The target is a STAS domain-containing protein from Oceanispirochaeta.

Target sequence: MPPKKQEVLELSGNLDIRQAEDLHETLKKLSSGKTNIVLDFSKAEDIDFAIVQLLFSFKKSLADQKRKLIFKDVNEKVESKIILCDFKSLLQEN

Starting nanobody (VHH), numbered sequentially along the chain: QVQLVESGGGLVQAGGSLRLSCAASGRTFSRLIMAWFRQAPGKEREFVAAVARGGLKLYADSVKGRFTISRDNAKNTVFLQMNSLKPEDTAVYYCAATRPGGSGGSFLDADYWGQGTQVTVSS

Here is the predicted structure of the unmutated complex.
Amino acid sequence: MPPKKQEVLELSGNLDIRQAEDLHETLKKLSSGKTNIVLDFSKAEDIDFAIVQLLFSFKKSLADQKRKLIFKDVNEKVESKIILCDFKSLLQEN
Amino acid sequence: QVQLVESGGGLVQAGGSLRLSCAASGRTFSRLIMAWFRQAPGKEREFVAAVARGGLKLYADSVKGRFTISRDNAKNTVFLQMNSLKPEDTAVYYCAATRPGGSGGSFLDADYWGQGTQVTVSS
Repeated sequence: MPPKKQEVLELSGNLDIRQAEDLHETLKKLSSGKTNIVLDFSKAEDIDFAIVQLLFSFKKSLADQKRKLIFKDVNEKVESKIILCDFKSLLQEN
Repeated sequence: QVQLVESGGGLVQAGGSLRLSCAASGRTFSRLIMAWFRQAPGKEREFVAAVARGGLKLYADSVKGRFTISRDNAKNTVFLQMNSLKPEDTAVYYCAATRPGGSGGSFLDADYWGQGTQVTVSS
């Protein structure tokens, strides 16, 4: 069986309310697709609670479709904020 | 109405680089999601990369790390920098654009398409 195709969403800078509309629109379109999704945090510096909630909703939407959300290159600051917001399961594979 | 014109294609050796450009006409470029697709002979058209209105970037896994999409809203232009090219990257590359809330609801249902530019990577 060939491996499932995946698409990579590049996240950069401080992930906060200023980027939320663009991100939300993008995640909605990805939910209508068929691929697994990799979130590449290599250029991300920080994240706020609203964005963590958005990613959690997206992960749940993909899981309902038997699609995976994969977190790549998450730095300590972003990871700490996700854990602080009690969303540790967001970082785990489905 | 949006018209899309690709340029920058050509013949290149494996390991080489090319930069594709797509000039968009029309008054709403900054409101469009811009994307690149490619189609090799005998294969289905496939997604390569997209850049959202605010600059968020999406890539096919097969090109991530080698290709970079970017946009210049002041010049109504989207670019695809293609590095470390492989023979399997040989295809006609199409620029595409999607209105917010476009007809299909996904990136793959683009509203506007260019005519394509040939990229050939020799071994």

Every structure and binding outcome described here is a computational prediction, not a measurement.

## Trial 1: L56H and Y59R

Both edits fall in the binder's CDR2. L56 packs against target L9, D22, L23 and T26, while Y59 forms a backbone-to-backbone hydrogen bond with target V8. With these edits, the binder is predicted to bind much less strongly than its parent sequence, here the starting design.

The variant has no reliable docked structure. Polar histidine may suit the partly hydrophobic site poorly, but its effect cannot be separated from that of Y59R.

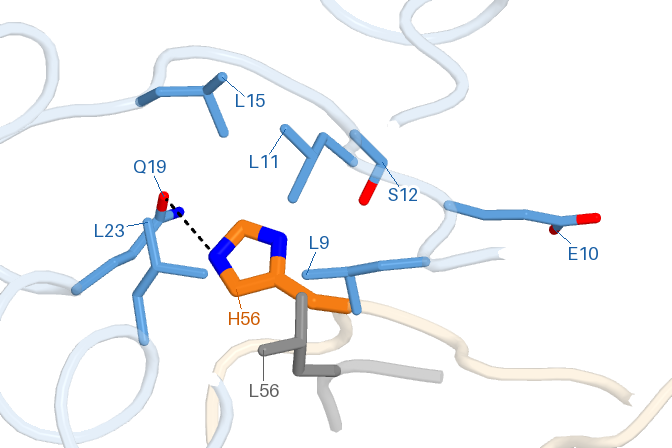
Binder edit L56H near target L9, L11 and L23, with the old side chain gray, the new one orange and target residues blue. Dashes in these pictures mark polar contacts in a single prediction; the description keeps to bonds found in a majority of the models.

## Trial 2: L56F and F107N

Binder L56 lies against target L9, D22, L23 and T26, and F107 in CDR3 rests on the target's helical K29 and L30. Versus the parent sequence, the variant is predicted to bind far worse.

Its position on the target is uncertain. Phenylalanine may crowd the leucine site, and asparagine gives up a broad nonpolar surface. Either could be responsible.

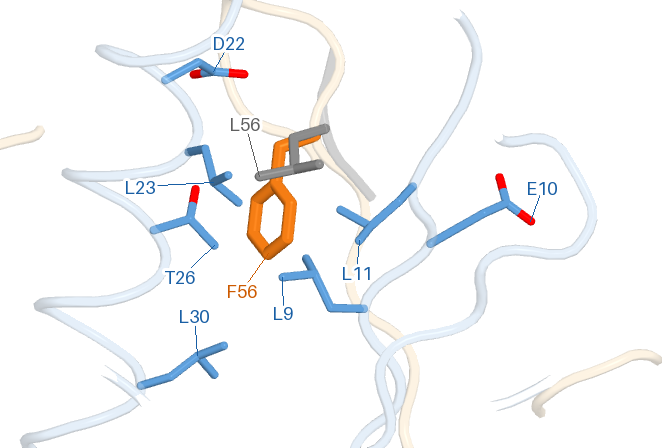
Binder edit L56F on the parent's pose, near target L9, D22, L23 and T26.

## Trial 3: G55S and G101L

Binder G55 in CDR2 grazes target D22, and G101 in CDR3 grazes target E25. Relative to the parent sequence, the edits make a much poorer predicted binder.

No dependable binding mode emerges, and such light contacts do not explain the loss. One or both loops may need the backbone freedom of glycine.

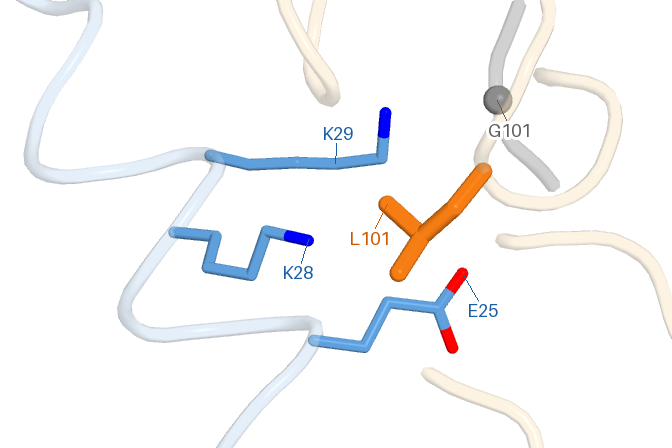
Binder edit G101L on the parent's pose, near target E25, K28 and K29.

## Trial 4: G105A and S106R

These neighboring CDR3 residues make only marginal contact with target K29 and S32. The variant is expected to lose much of the parent sequence's affinity.

It cannot be placed reliably on the target. Arginine brings bulk and positive charge near target K29, while alanine restricts the loop backbone, so either edit may be at fault.

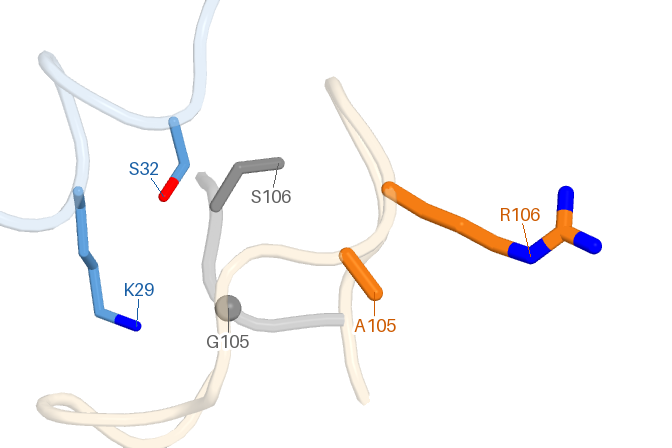
Binder edits S106R and G105A on the parent's pose, near target K29 and S32.

## Trial 5: L56N and G102L

Binder L56 sits against target L9, D22, L23 and T26, whereas G102 in CDR3 only brushes target K29. Edited this way, the binder is predicted to bind much less strongly than the parent sequence.

The modelled complex is unreliable. Asparagine is near leucine in size but polar, a likely mismatch for the target's leucines. Replacing the glycine may also contribute.

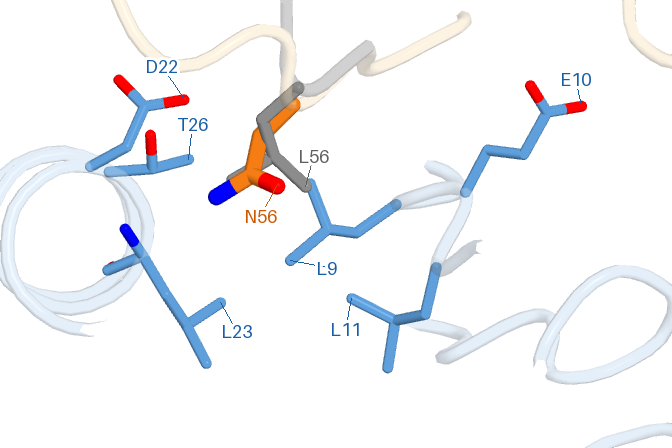
Binder edit L56N on the parent's pose, near target L9, D22, L23 and T26.

## Trial 6: Y59N and G105S

Binder Y59 pairs through its backbone with V8 on a target strand, and G105 lightly touches target K29 and S32. Versus the parent sequence, predicted binding is far worse.

No trustworthy arrangement is found. Asparagine can form the same backbone bond but favors strands less than tyrosine does, which might weaken the pairing. An effect of G105S cannot be excluded.

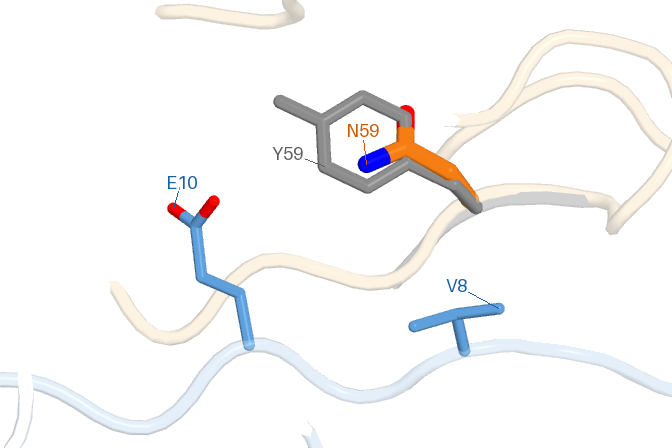
Binder edit Y59N on the parent's pose, near target V8 and E10.

## Trial 7: G54R

Binder G54 in CDR2 hydrogen-bonds through its backbone to D22 on a target helix. Relative to the parent sequence, G54R makes a much better predicted binder.

R54 keeps that bond and also packs against target D22. Elsewhere, binder A52 gains packing on the same residue, and binder G105 gains a backbone hydrogen bond to target K29. A long, positive side chain plausibly suits this acidic stretch, which includes target E21, D22 and E25. G54R is carried forward into the new parent sequence.

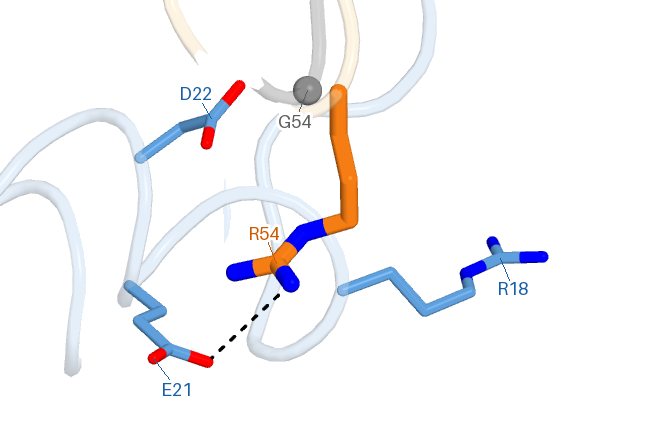
Binder edit G54R near target R18, E21 and D22.

## Trial 8: F107I

Binder F107 packs against target K29 and L30. The F107I variant is predicted to lose much of the parent sequence's affinity.

It has no well-defined place on the target. Because isoleucine is also nonpolar, hydrophobicity alone seems insufficient. The reach and flat face of the ring probably matter for covering the target's leucine and the hydrocarbon part of its lysine.

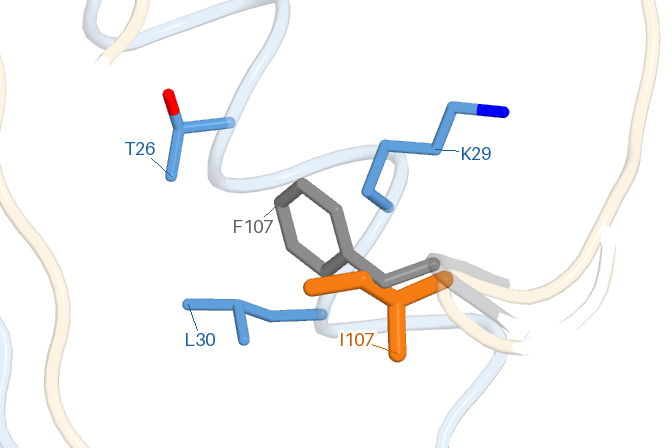
Binder edit F107I on the parent's pose, near target T26, K29 and L30.

## Trial 9: L56M

Binder L56 packs against target L9, D22, L23 and T26, and its backbone now hydrogen-bonds to target D22. With L56M, the binder is predicted to bind about as strongly as the parent sequence.

M56 retains the bond and most of the packing, exchanging target T26 for L11. Flexible, nonpolar methionine apparently fills the site about as well as leucine. The edit is not carried forward.

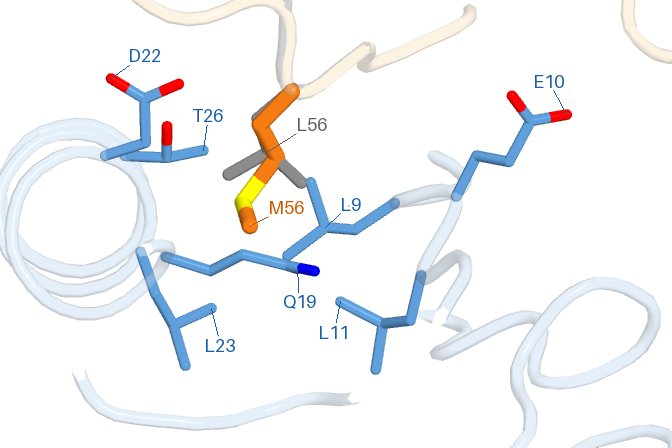
Binder edit L56M near target L9, L11, D22, L23 and T26.

## Trial 10: R54N and F107E

Binder R54 packs on target D22 and bonds to it through the backbone, while F107 covers target K29 and L30. Versus the parent sequence, the variant is expected to bind far worse.

Its docking is uncertain. Asparagine lacks arginine's length and charge, and glutamate, though it could pair with target K29, is a poor partner for target L30. The two effects are not separated.

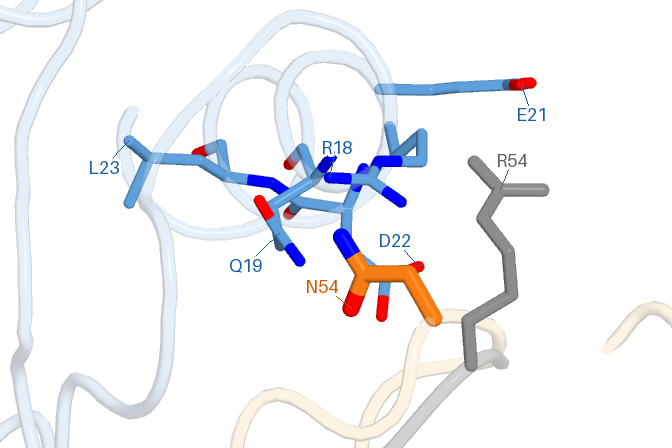
Binder edit R54N on the parent's pose, near target R18, E21 and D22.

## Trial 11: G104W

Binder G104 in CDR3 makes a backbone hydrogen bond to target S32. Relative to the parent sequence, G104W makes a much poorer predicted binder.

No credible complex results. The large, rigid indole may be hard to accommodate where the loop meets the end of the target helix.

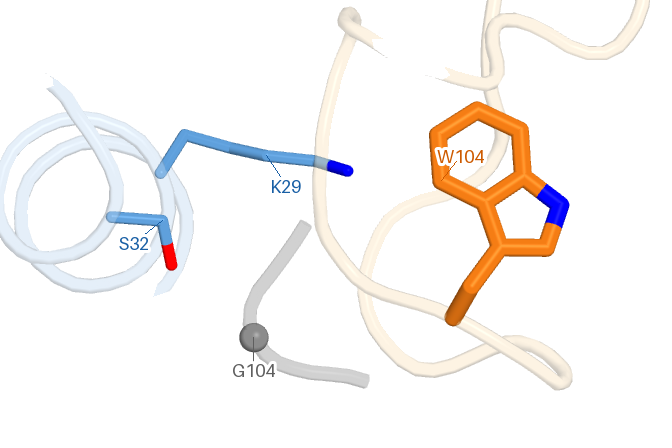
Binder edit G104W on the parent's pose, near target K29 and S32.

## Trial 12: S106A

Binder S106 now packs against target S32. The S106A variant is predicted to have far lower affinity than the parent sequence.

Removing just a hydroxyl leaves no reliable binding mode, which the packing contact does not explain. The serine may help hold CDR3 in shape.

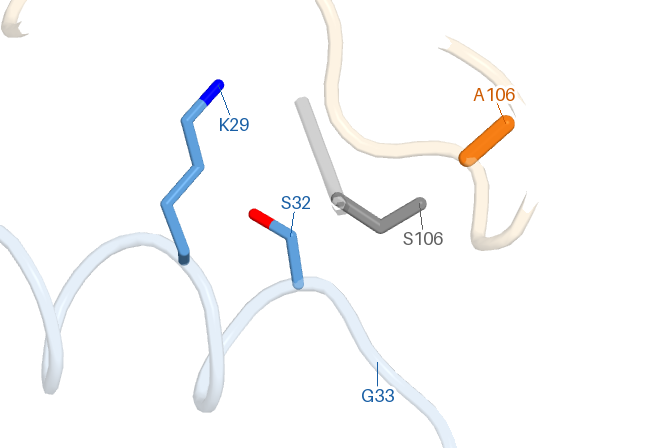
Binder edit S106A on the parent's pose, near target K29, S32 and G33.

## Trial 13: L56F

Binder L56 bonds through its backbone to target D22 and fits against target L9, D22, L23 and T26. With this edit alone, the binder is predicted to bind much less strongly than the parent sequence.

The variant cannot be positioned with confidence, even with binder F107 intact. Since methionine is tolerated, the site appears to accept a nonpolar aliphatic chain but not a wide, rigid ring.

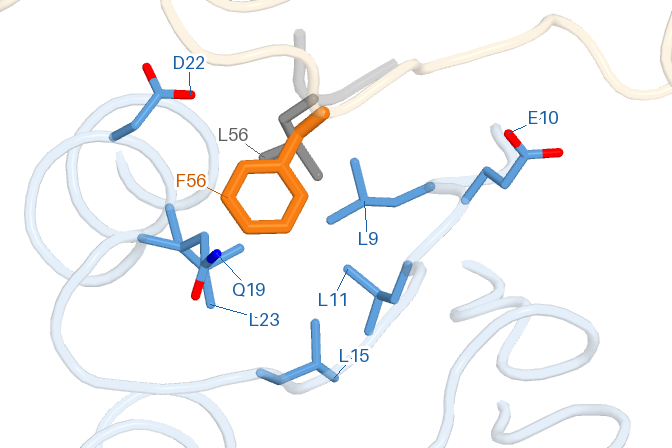
Binder edit L56F near target L9, L11, D22 and L23.

## Trial 14: K57T

Binder K57 in CDR2 forms a backbone-to-backbone hydrogen bond with target E10. Versus the parent sequence, K57T is predicted to bind far worse.

The docked structure becomes unreliable. Threonine could make the same bond, so that contact does not account for the loss. Lysine's charge may help near acidic target E10, or branched threonine may disturb the loop.

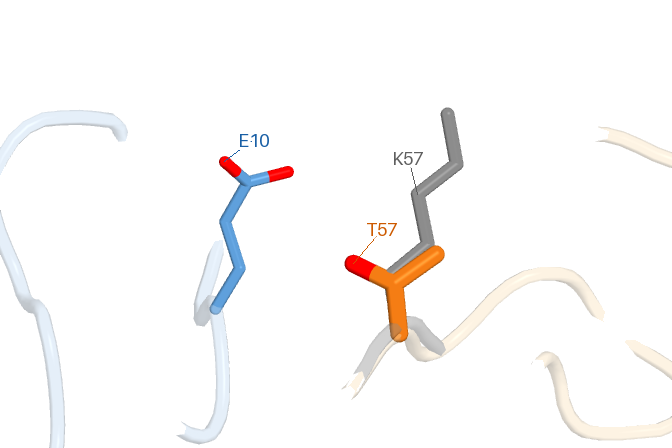
Binder edit K57T on the parent's pose, near target E10.

## Trial 15: R54H and Y59V

Binder R54 contacts target D22 through packing and a backbone bond, and Y59 pairs with the backbone of target V8. Relative to the parent sequence, the edits make a much poorer predicted binder.

No convincing placement is found. Histidine is shorter than arginine and mostly uncharged. Valine suits strands but lacks the tyrosine ring, which may support the binder's own structure. Neither edit is isolated.

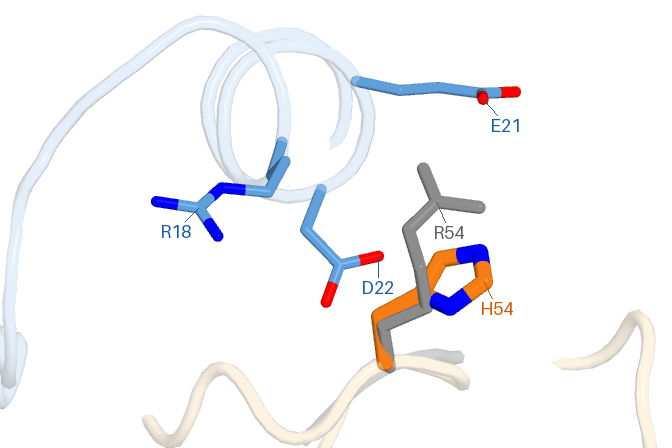
Binder edit R54H on the parent's pose, near target R18, E21 and D22.

## Trial 16: L58V and G104E

Binder L58 in CDR2 packs against target E7, L9 and L30, and the backbone of G104 bonds to target S32. The variant is predicted to gain affinity over the parent sequence.

V58 keeps the contacts with target L9 and L30 but loses E7. E104 preserves the backbone bond, and binder S103 gains a hydrogen bond to target K29. Valine may favor the strand pairing, and glutamate may suit the surroundings of that lysine, although neither can be credited alone. The position that rejects tryptophan thus accommodates a slimmer, charged side chain. Both edits join the parent sequence.

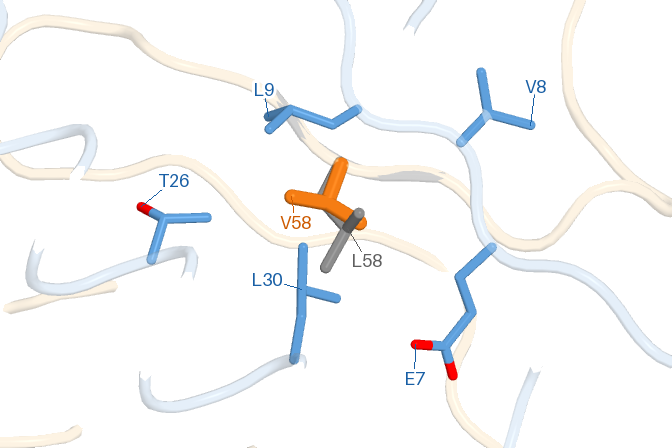
Binder edit L58V near target E7, L9 and L30.

## Trial 17: F107T

Binder F107 lies across target K29 and L30. With F107T, the binder is predicted to bind much less strongly than the parent sequence.

Its placement is again uncertain. Small, polar threonine probably leaves this patch uncovered, consistent with the losses in the variants carrying isoleucine, asparagine or glutamate here.

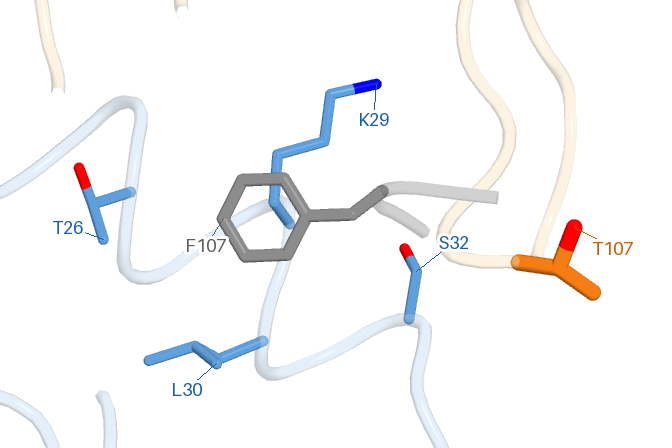
Binder edit F107T on the parent's pose, near target T26, K29, L30 and S32.

## Trial 18: G55Y and G105P

Both binder glycines now make backbone hydrogen bonds, G55 to target D22 and G105 to target K29. Versus the parent sequence, predicted binding is far worse.

Y55 makes no consistent contact, and the backbone of P105 bonds to target S32 instead of K29. Binder A52 loses its packing on target D22, while binder R53 loses its backbone bond to that residue and a salt bridge with target E21. Tyrosine may distort the CDR2 turn and proline may reshape CDR3, but their contributions are unresolved.

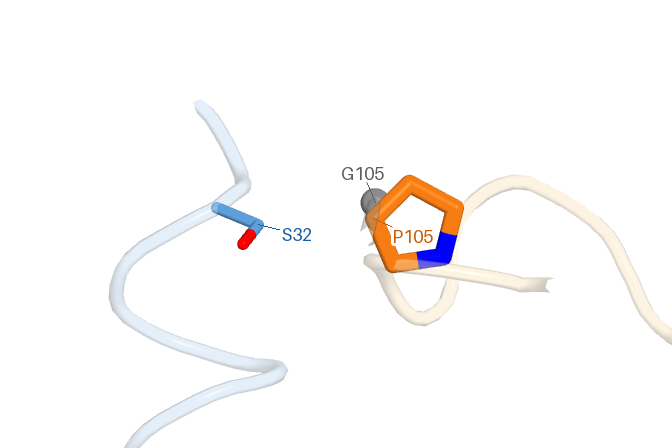
Binder edit G105P near target S32.

## Trial 19: A52V

Binder A52 in CDR2 packs against target D22. Relative to the parent sequence, A52V makes a roughly equivalent predicted binder.

V52 keeps this contact. Binder I33 gains packing on target E25, and binder R53 trades its backbone bond to target D22 for a salt bridge. Binder R54 loses its packing on that aspartate, and G55 its backbone bond. The gains and losses appear to cancel, and the edit is not carried forward.

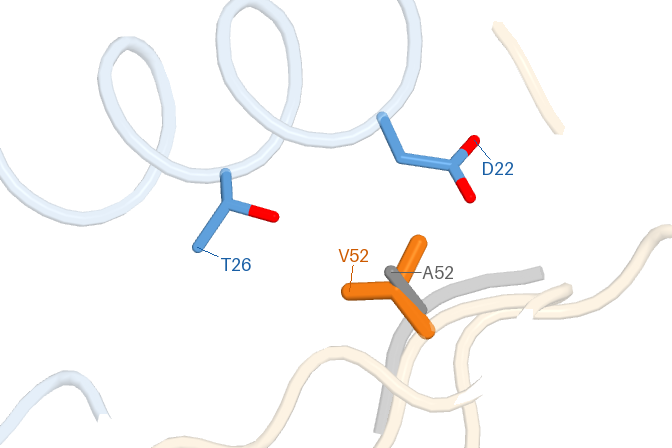
Binder edit A52V near target D22 and T26.

## Final design

The best design comes from trial 16 and carries G54R, L58V and G104E. It is predicted to bind far better than the starting design, with a confidently modelled interface.

Final sequence: QVQLVESGGGLVQAGGSLRLSCAASGRTFSRLIMAWFRQAPGKEREFVAAVARRGLKVYADSVKGRFTISRDNAKNTVFLQMNSLKPEDTAVYYCAATRPGGSEGSFLDADYWGQGTQVTVSS

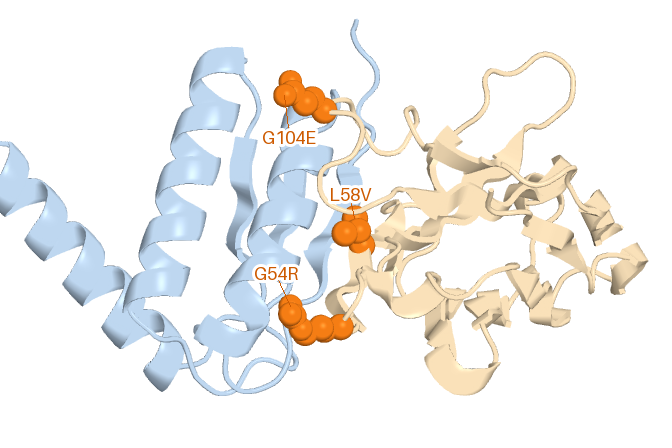
The whole final complex, with the target pale blue, the binder pale orange and side chains that differ from the start as orange spheres.

## What the predictions favor

The predictions favor a binder that pairs with a target strand and covers the neighboring helix. Binder K57, Y59 and D61 bond backbone-to-backbone with target E10, V8 and Q6. The framework adds packing from binder F47 on target E7, and salt bridges from binder E46 to target K5 and from binder K64 to target E10 and D40. Threonine at binder position 57 is disfavored, as is every tested pair of edits that replaces Y59.

Target L9, L23 and L30 call for well-fitted nonpolar partners. Binder position 56 suits leucine or methionine but not phenylalanine, and variants with polar residues there fare poorly. Position 58 accepts valine, and position 107 favors phenylalanine over every smaller residue tried.

The acidic part of the target helix favors positive charge. In the final model, binder R53 forms salt bridges with target E21 and E25, and binder R54 with target E21, while the CDR2 turn's backbone bonds to target D22. Binder position 52 accepts alanine or valine.

Near target K29 and S32, the predictions favor keeping binder S106 and allow glutamate, but not tryptophan, at position 104. Binder glycines 55, 101, 102 and 105 are safest left alone, although they are replaced only in paired edits. Even where contact with the target is light, a small edit can greatly weaken predicted binding.